User: How does this starting minibinder sit on its target, a bacterial response regulator?

Target: MALYTNNGMIEILMVEDNPADIRLTKEAFKDAKMLNNLHVVNNGEDAMAFLRKHGNYVNTSRPDLILLDLNLPKKDGREVLAEIKKDPDLKRIPVVILTTSDDEKDVLKAYNLHVNAYIKKPVDLEQFMRIVEAVEEFWLSVVKLPPK

Starting design: MSEEEEEEEIKKSLVKFMFTWADIIYEFQVDDDDFDEEQVEEIREDLEEIKDFLEEHYEDYSVEELIELARELMANGGDDALAEFLELLKEAL

Predicted complex (target, then binder):
């Protein structure tokens, strides 16, 4: 089976260890009727293994969107973001930070790390869905077109 | 539908995406306390020029070029993301 031909479903990697936040995000996707594959990892080490297709993640699909909580066990979310942005292939994946405060934005800027958007927790559903729908529209337009 | 009609619809969809994503970047940046009003106005001007340029010139790009432009727009979260995207649009012609 060709995993990259999943009929217009976008691949989303969520890096989050808080079960309540994971559940809220899953409910948002369900309510919006979004066609997507949501993959959840609970720490930064597993996030990088997923992105680099190592270990238990050798067969994963490349994400079209990364939702990243900075407060993660094992590998800090800032370290994950820095590693993503240094990798020429991974840096092209849009990253949205899930944050509890505006202060985290200032910390990332002090480390010269930049992302496409920040979403405050609890998740602003309208802003979140706007980002996801945009990525889905792009993906449907270009990656999942039928053969010529 | 002919291949030319499909190509045109794809280009319009890509332009629509780029409008939406540029709006998201703009909205995120104007919420940033680090920009004064003059800087915010410059970001807004870049956004409007991006939209005007795409409306005028999108047919001059190939589908493959528009795809790459969209990917570059999505990848850039820096403070100069819209200005850099505008320059990329002009350079790609």
């Amino acid at each position: 089976m060709a995993l990259y031909t999943n009929n217009g479903m976008i691949e989303i990697l969520m890096v989050e260890d808080n079960p309540a936040d994971i559940r809220l995000t899953k409910e948002a996707f369900k309510d919006a009727k979004m066609l997507n594959n949501l993959h959840v990892v609970n720490n930064g080490e597993d996030a990088m293994a997923f992105l680099r297709k190592h270990g238990n993640y050798v067969n994963t699909s490349r994400p079209d969107l990364i939702l990243l909580d900075l407060n993660l066990p094992k590998k800090d979310g800032r370290e994950v973001l820095a590693e993503i942005k240094k990798d020429p292939d991974l840096k092209r994946i849009p990253v949205v930070i899930l944050t509890t405060s505006d202060d985290e934005k200032d910390v990332l800027k002090a480390y010269n790390l930049h992302v496409n958007a920040y979403i405050k927790k609890p998740v602003d559903l309208e802003q979140f869905m706007r980002i996801v729908e945009a990525v889905e529209e792009f993906w449907l337009s270009v990656v999942k077109l039928p053969p010529k | 539908m002919s291949e030319e009609e499909e190509e045109e619809e794809i280009k319009k969809s890509l332009v629509k995406f780029m409008f939406t994503w540029a709006d998201i970047i703009y909205e995120f940046q104007v919420d940033d306390d680090d920009f004064d009003e003059e800087q915010v106005e410059e970001i807004r001007e870049d956004l409007e020029e991006i939209k005007d340029f795409l409306e005028e010139h999108y047919e001059d790009y190939s589908v493959e070029e528009l795809i790459e432009l969209a990917r570059e727009l999505m990848a850039n979260g820096g403070d100069d993301a819209l200005a850099e995207f505008l320059e990329l649009l002009k350079e790609a012609l």

Expert: The structures and all effects on binding described here are computed predictions, not measurements. The binder uses its first and third helices. On helix 1, Leu14, Phe17, Trp21 and Ile24 cover a hydrophobic stretch that includes target Ile131, Ala134 and Phe138. Helix 3 meets target Phe138, Pro94 and Arg92, and acidic binder residues pair with target Arg92, Lys109 and Arg130.

User: With every substitution made in the binder, what does p.Ala70Arg do?

Expert: Ala70, on helix 3, rests against target Phe138. The mutant scores far below the parent sequence, meaning the best design so far. It cannot be placed reliably on the target, probably because a long, charged side chain does not fit where a methyl group sits.

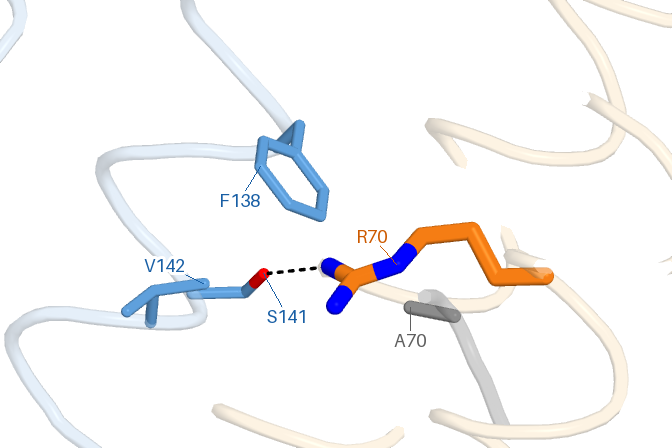
Binder p.Ala70Arg beside target Phe138, Ser141 and Val142, with the old side chain gray, the new one orange and target residues blue. The close-ups each come from a single predicted structure, whose polar contacts are dashed; the description keeps to bonds found in a majority of the models.

User: And p.Asp31Ser?

Expert: Asp31, at the end of helix 1, has no lasting contact with the target. Predicted binding is essentially unchanged. Serine makes none either, and the parent sequence stays.

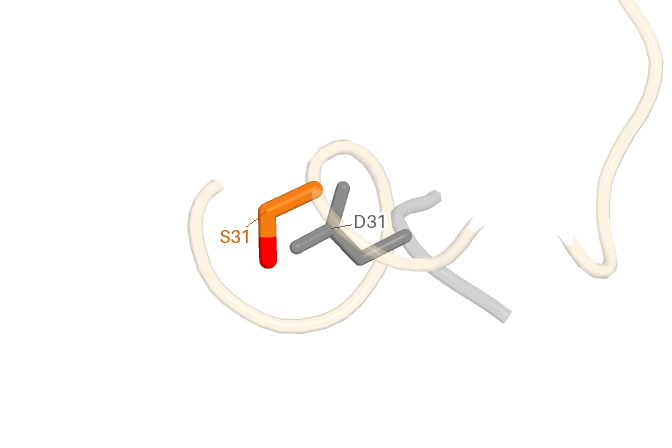
Binder p.Asp31Ser, with no target residue near enough to draw.

User: What about p.Trp21His, p.Phe28Trp and p.Asn76Leu together?

Expert: Trp21 nestles among target Pro94, Asn116, Ile131, Ala134 and Val135. Further along helix 1, Phe28 lies on target Ala117 and Tyr118, while loop residue Asn76 grazes target Asn116. This is a far poorer predicted binder, with no dependable placement. Losing the large indole at position 21 is a plausible cause, but the substitutions are not separated.

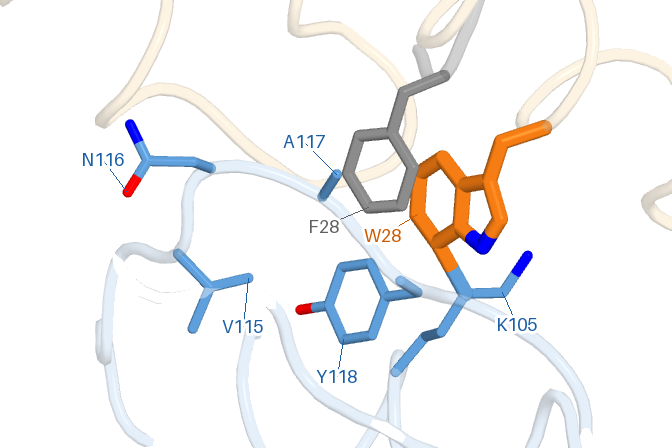
Binder p.Phe28Trp near target Asn116, Ala117 and Tyr118.

User: How does p.Ser13Lys fare?

Expert: Ser13, on helix 1, brushes target Glu137 and Ser141. The mutant scores below the parent sequence, and its position on the target becomes uncertain. Lysine may be too long here, or be repelled by target Lys144.

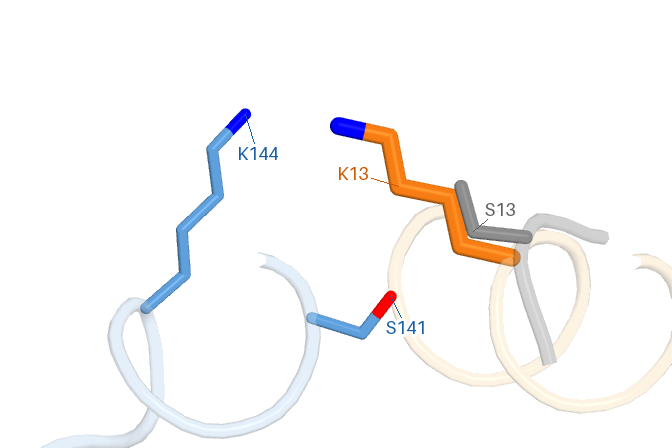
Binder p.Ser13Lys near target Ser141 and Lys144.

User: What happens with p.Ala75Trp?

Expert: Ala75, on helix 3, touches target Arg92. The mutant scores level with the parent sequence and is not kept. Tryptophan lies against target Lys91 and Arg92 and hydrogen-bonds to the former's backbone, but binder Arg71 stops leaning on target Arg92, perhaps cancelling the gain.

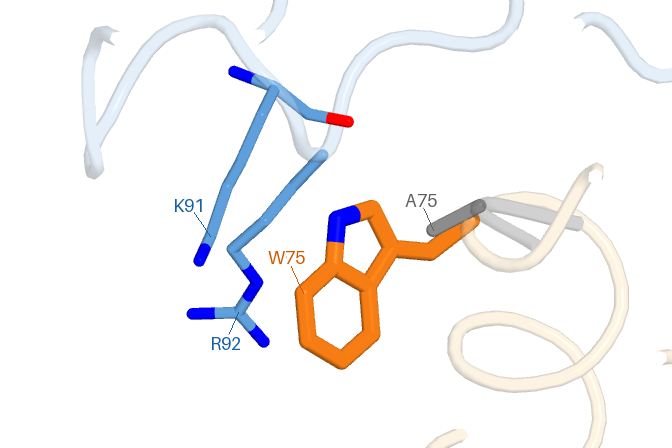
Binder p.Ala75Trp beside target Lys91 and Arg92.

User: And p.Phe17Tyr?

Expert: Phe17 sits against target Ala134 and Phe138. Tyrosine makes a much poorer predicted binder, with no trustworthy docked arrangement. Its added hydroxyl probably lacks room or a polar partner in this hydrophobic spot.

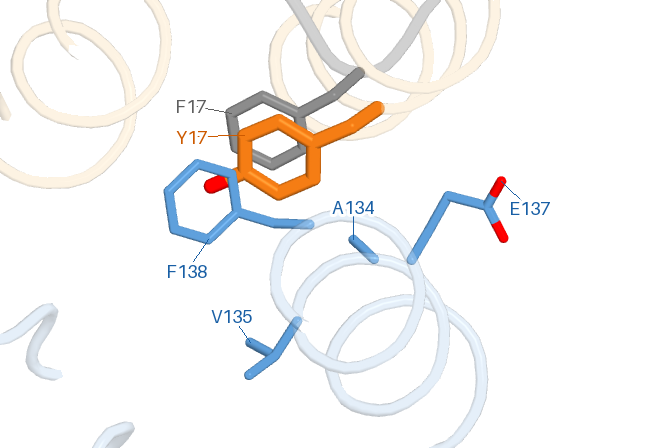
Binder p.Phe17Tyr among target Ala134, Val135, Glu137 and Phe138.

User: What does p.Glu68Tyr do?

Expert: Glu68, on helix 3, forms a salt bridge with target Arg92. The mutant scores about the same, so the parent sequence stands. Tyrosine finds no stable contact, which suggests that this bridge contributes little.

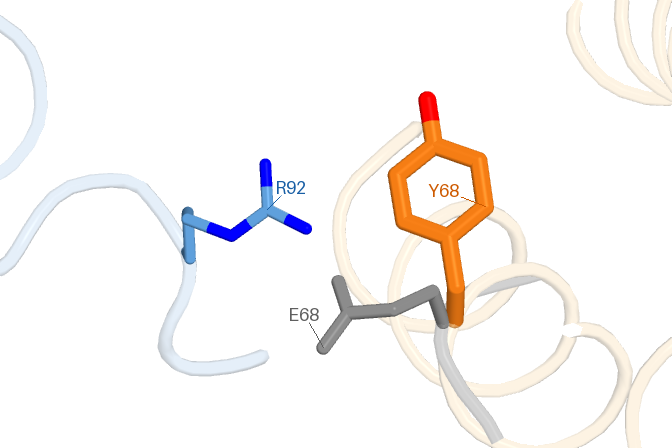
Binder p.Glu68Tyr near target Arg92.

User: How about p.Ala75Val?

Expert: Ala75 offers target Arg92 just a methyl group. This mutant scores above the parent sequence and replaces it. Valine reaches target Pro94 as well as Arg92, and its backbone hydrogen-bonds to target Lys85. Binder Ile67 also meets target Phe138, though binder Lys16 loses its salt bridge to target Glu137. A compact, branched side chain seems to fill this space better than alanine or tryptophan.

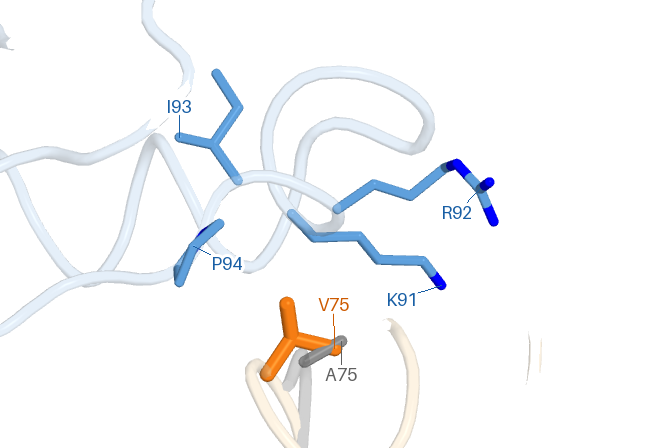
Binder p.Ala75Val beside target Arg92, Ile93 and Pro94.

User: What about p.Ile25Leu, p.Val63Ile and p.Val75Ile?

Expert: Ile25, on helix 1, contacts target Asn116. On helix 3, Val63 meets target Leu145, and Val75 meets target Arg92 and Pro94. The combination is a poorer predicted binder. Leu25 and Ile63 keep their partners, but Ile75 loses target Pro94, and its backbone bonds to target Asn116 instead of Lys85. Shape probably matters, though no single substitution can be blamed from this mutant.

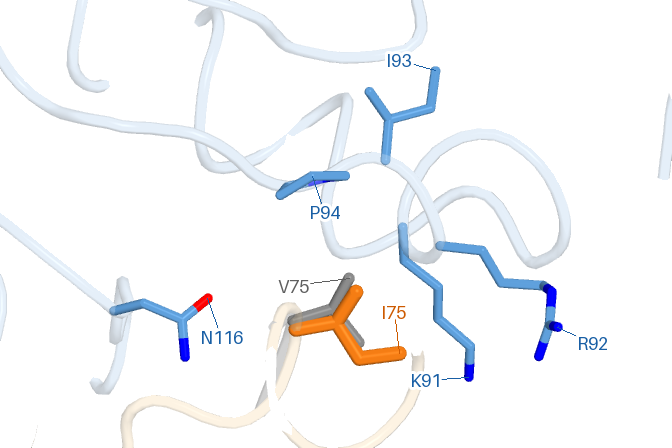
Binder p.Val75Ile near target Arg92, Pro94 and Asn116.

User: And p.Phe28Gln, p.Asp33Gly and p.Asp79Pro?

Expert: Phe28 now touches target Ala117, Tyr118, Gln127 and Ile131. In the loops, Asp33 has no regular partner and Asp79 pairs with target Lys109. The mutant scores on a par with the parent sequence and is set aside. Gln28 hydrogen-bonds to the backbone of target Tyr118, Gly33 stays free, and Pro79 skims target His114. The new bond may offset the lost ring and salt bridge.

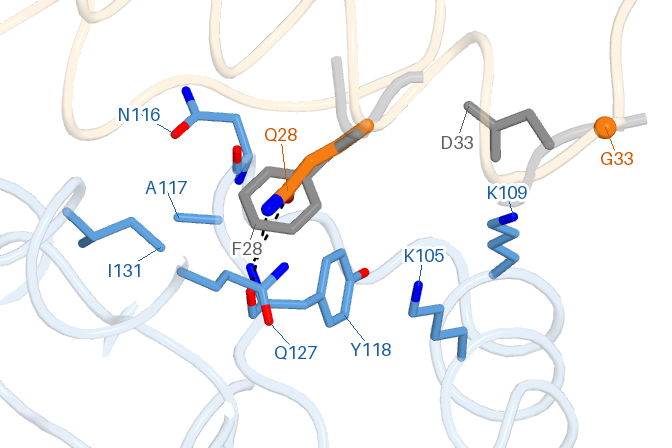
Binder p.Phe28Gln and p.Asp33Gly with target Lys109, Tyr118, Gln127 and Ile131.

User: What does p.Ile25Leu do alone?

Expert: Ile25 presses against target Asn116. With leucine there, the design scores below the parent sequence. The contact becomes marginal, so isoleucine's branch near the backbone probably fits better. This could also account for the earlier mutant containing Leu25.

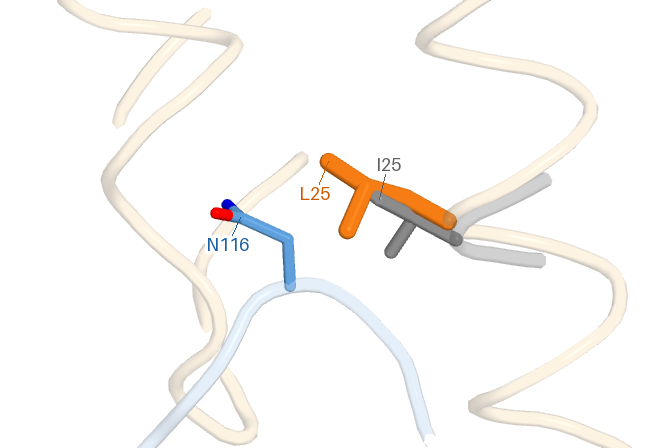
Binder p.Ile25Leu beside target Asn116.

User: How does p.Asn76Met fare?

Expert: Asn76, just after helix 3, hydrogen-bonds through its backbone to target Asn116. The mutant is a better predicted binder and becomes the parent sequence. Methionine keeps that bond, binder Ile67 gains target Leu145, and binder Val75 loses its bond to target Lys85. These contacts do not clearly explain the improvement.

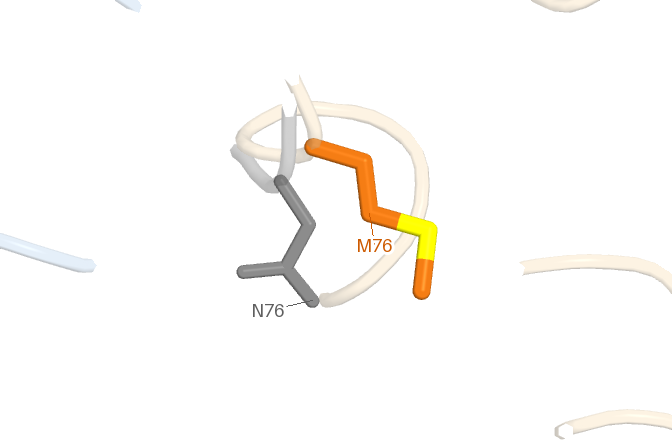
Binder p.Asn76Met, with no target residue within drawing range.

User: What about p.Glu6Arg, p.Asp23Gln and p.Arg71His?

Expert: On helix 1, Glu6 has no consistent contact and Asp23 just reaches target Arg130. Arg71, on helix 3, lies against target Phe138 and the similarly charged target Arg92. Together the substitutions score below the parent sequence. Arg6 grazes target Lys144 and Pro146, Gln23 and His71 keep those same neighbours, and binder Val75 slips off target Pro94. That lost packing may matter, but its cause is unclear.

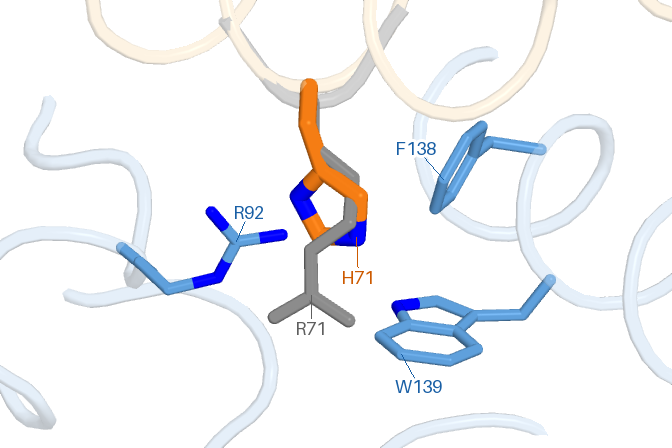
Binder p.Arg71His near target Arg92, Phe138 and Trp139.

User: And p.Asp34Ser, p.Ile67Ala and p.Arg71His?

Expert: Loop residue Asp34 pairs with target Lys109 but sits near acidic target Asp106. Ile67, on helix 3, covers target Phe138, Val142 and Leu145, and Arg71 is close to target Arg62 and Arg92. This mutant scores above the parent sequence, and all three substitutions carry forward. Ser34 and Ala67 make only light contact. His71 hydrogen-bonds to target Arg92, including its backbone, and rests on target Phe138 and Trp139, while binder Met74 gains target Val135 and Trp139. Less charge repulsion and a closer fit of helix 3 are plausible reasons. Since His71 also appears in a poorer mutant, it cannot take the credit alone.

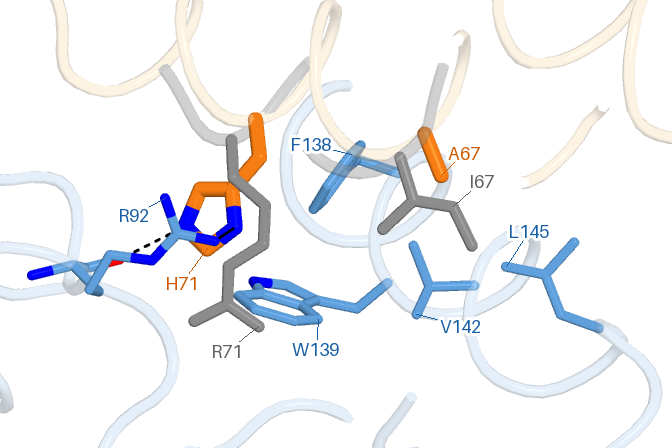
Binder p.Arg71His and p.Ile67Ala with target Arg92, Phe138, Trp139, Val142 and Leu145.

User: What happens with p.His71Gln, p.Gly78Asn and p.Asp79Trp?

Expert: His71 spans target Arg92, Phe138 and Trp139. In the loop, Gly78 brushes target His114 and Val115, and Asp79 pairs with target Lys109. The result is a poorer predicted binder. Asn78 forms a backbone hydrogen bond with target Val115, and Trp79 spreads over target Lys105, Leu108, Lys109 and Tyr118. However, Gln71 retains only target Arg92, and binder Met74 loses target Val135 and Trp139. The loop's gains apparently fail to repay the lost packing and salt bridge.

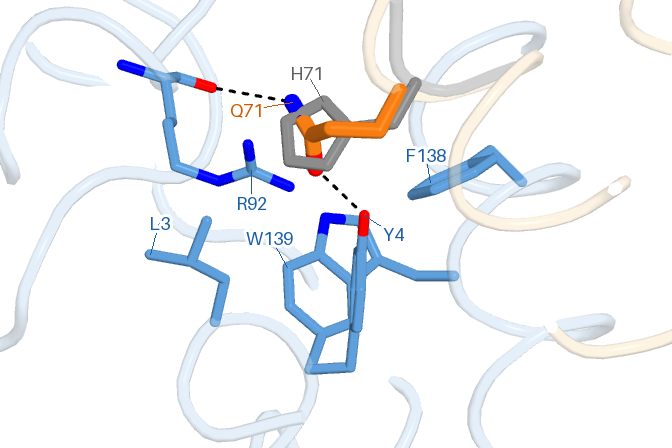
Binder p.His71Gln near target Arg92, Phe138 and Trp139.

User: How about p.Glu6Arg alone?

Expert: Glu6 holds nothing on the target. Reversing its charge leaves predicted binding about even, and the change is not kept. Arginine has no settled contact either, suggesting a tolerant position.

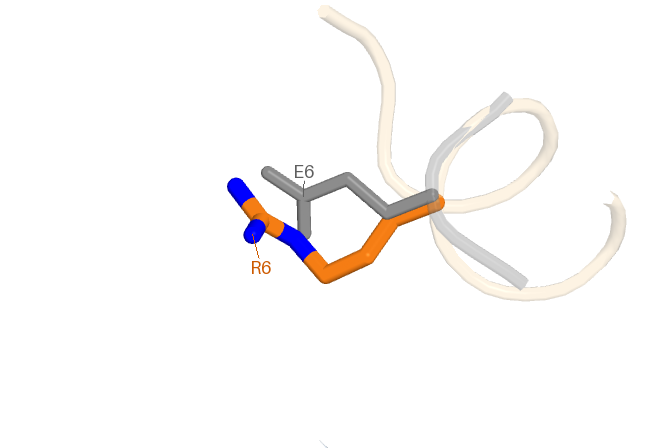
Binder p.Glu6Arg, with no target residue close enough to show.

User: And p.Phe17Val, p.Ile24Met and p.Leu73Tyr?

Expert: Phe17 meets target Ala134 and Phe138, Ile24 meets target Ile131, and the backbone of Leu73, on helix 3, bonds to target Asn116. The mutant scores below the parent sequence. Met24 and Tyr73 preserve those contacts, but Val17 trades target Ala134 for Glu137, and binder Phe28 loses target Ala117, Gln127 and Ile131. Removing the ring at position 17 may shift helix 1, although the other substitutions could contribute.

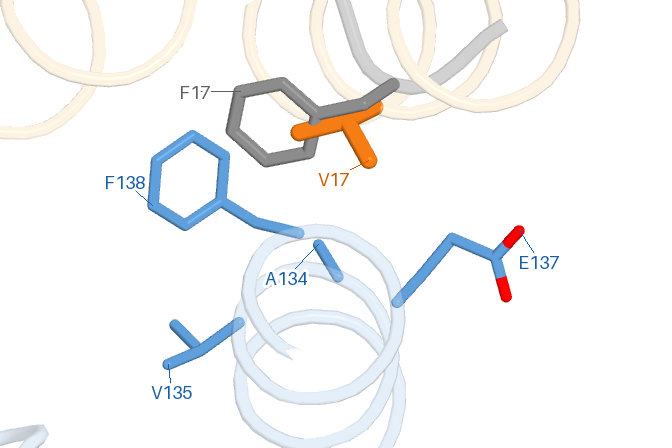
Binder p.Phe17Val among target Ala134, Val135, Glu137 and Phe138.

User: Which design is best overall?

Expert: The one carrying p.Asp34Ser, p.Ile67Ala, p.Arg71His, p.Ala75Val and p.Asn76Met. It is a far better predicted binder than the start, with a confidently modelled interface.

Final design: MSEEEEEEEIKKSLVKFMFTWADIIYEFQVDDDSFDEEQVEEIREDLEEIKDFLEEHYEDYSVEELAELAHELMVMGGDDALAEFLELLKEAL

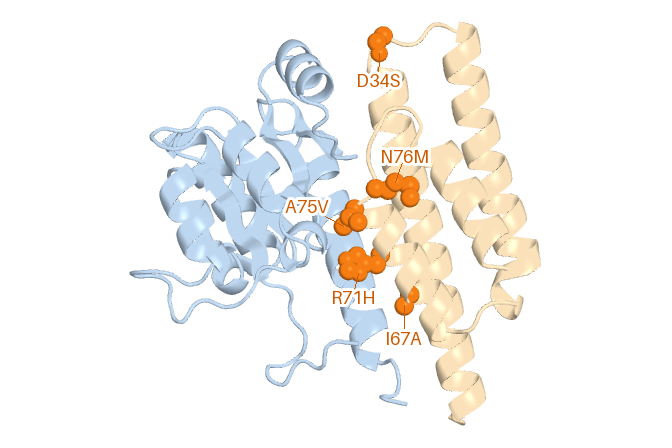
The final complex, with the target pale blue, the binder pale orange and side chains that differ from the start as orange spheres.

User: So what does this target want from a binder?

Expert: The predictions favor closely fitted hydrophobic side chains over target Ile131, Ala134, Val135 and Phe138. On the binder, that means phenylalanine at 17, a small residue at 70 and probably Trp21 and Met74. They also favor isoleucine at 25 against target Asn116, valine at 75 against target Arg92 and Pro94, and methionine at 76. His71 appears to suit target Arg92 and Trp139 when accompanied by binder Ala67 and Ser34.

Binder positions 6, 31 and 68 tolerate the substitutions tried. The predictions disfavor tyrosine at 17, leucine at 25 and long, positive side chains at 13 or 70, and they suggest avoiding extra loop contacts that come at the expense of packing around target Phe138 and Trp139.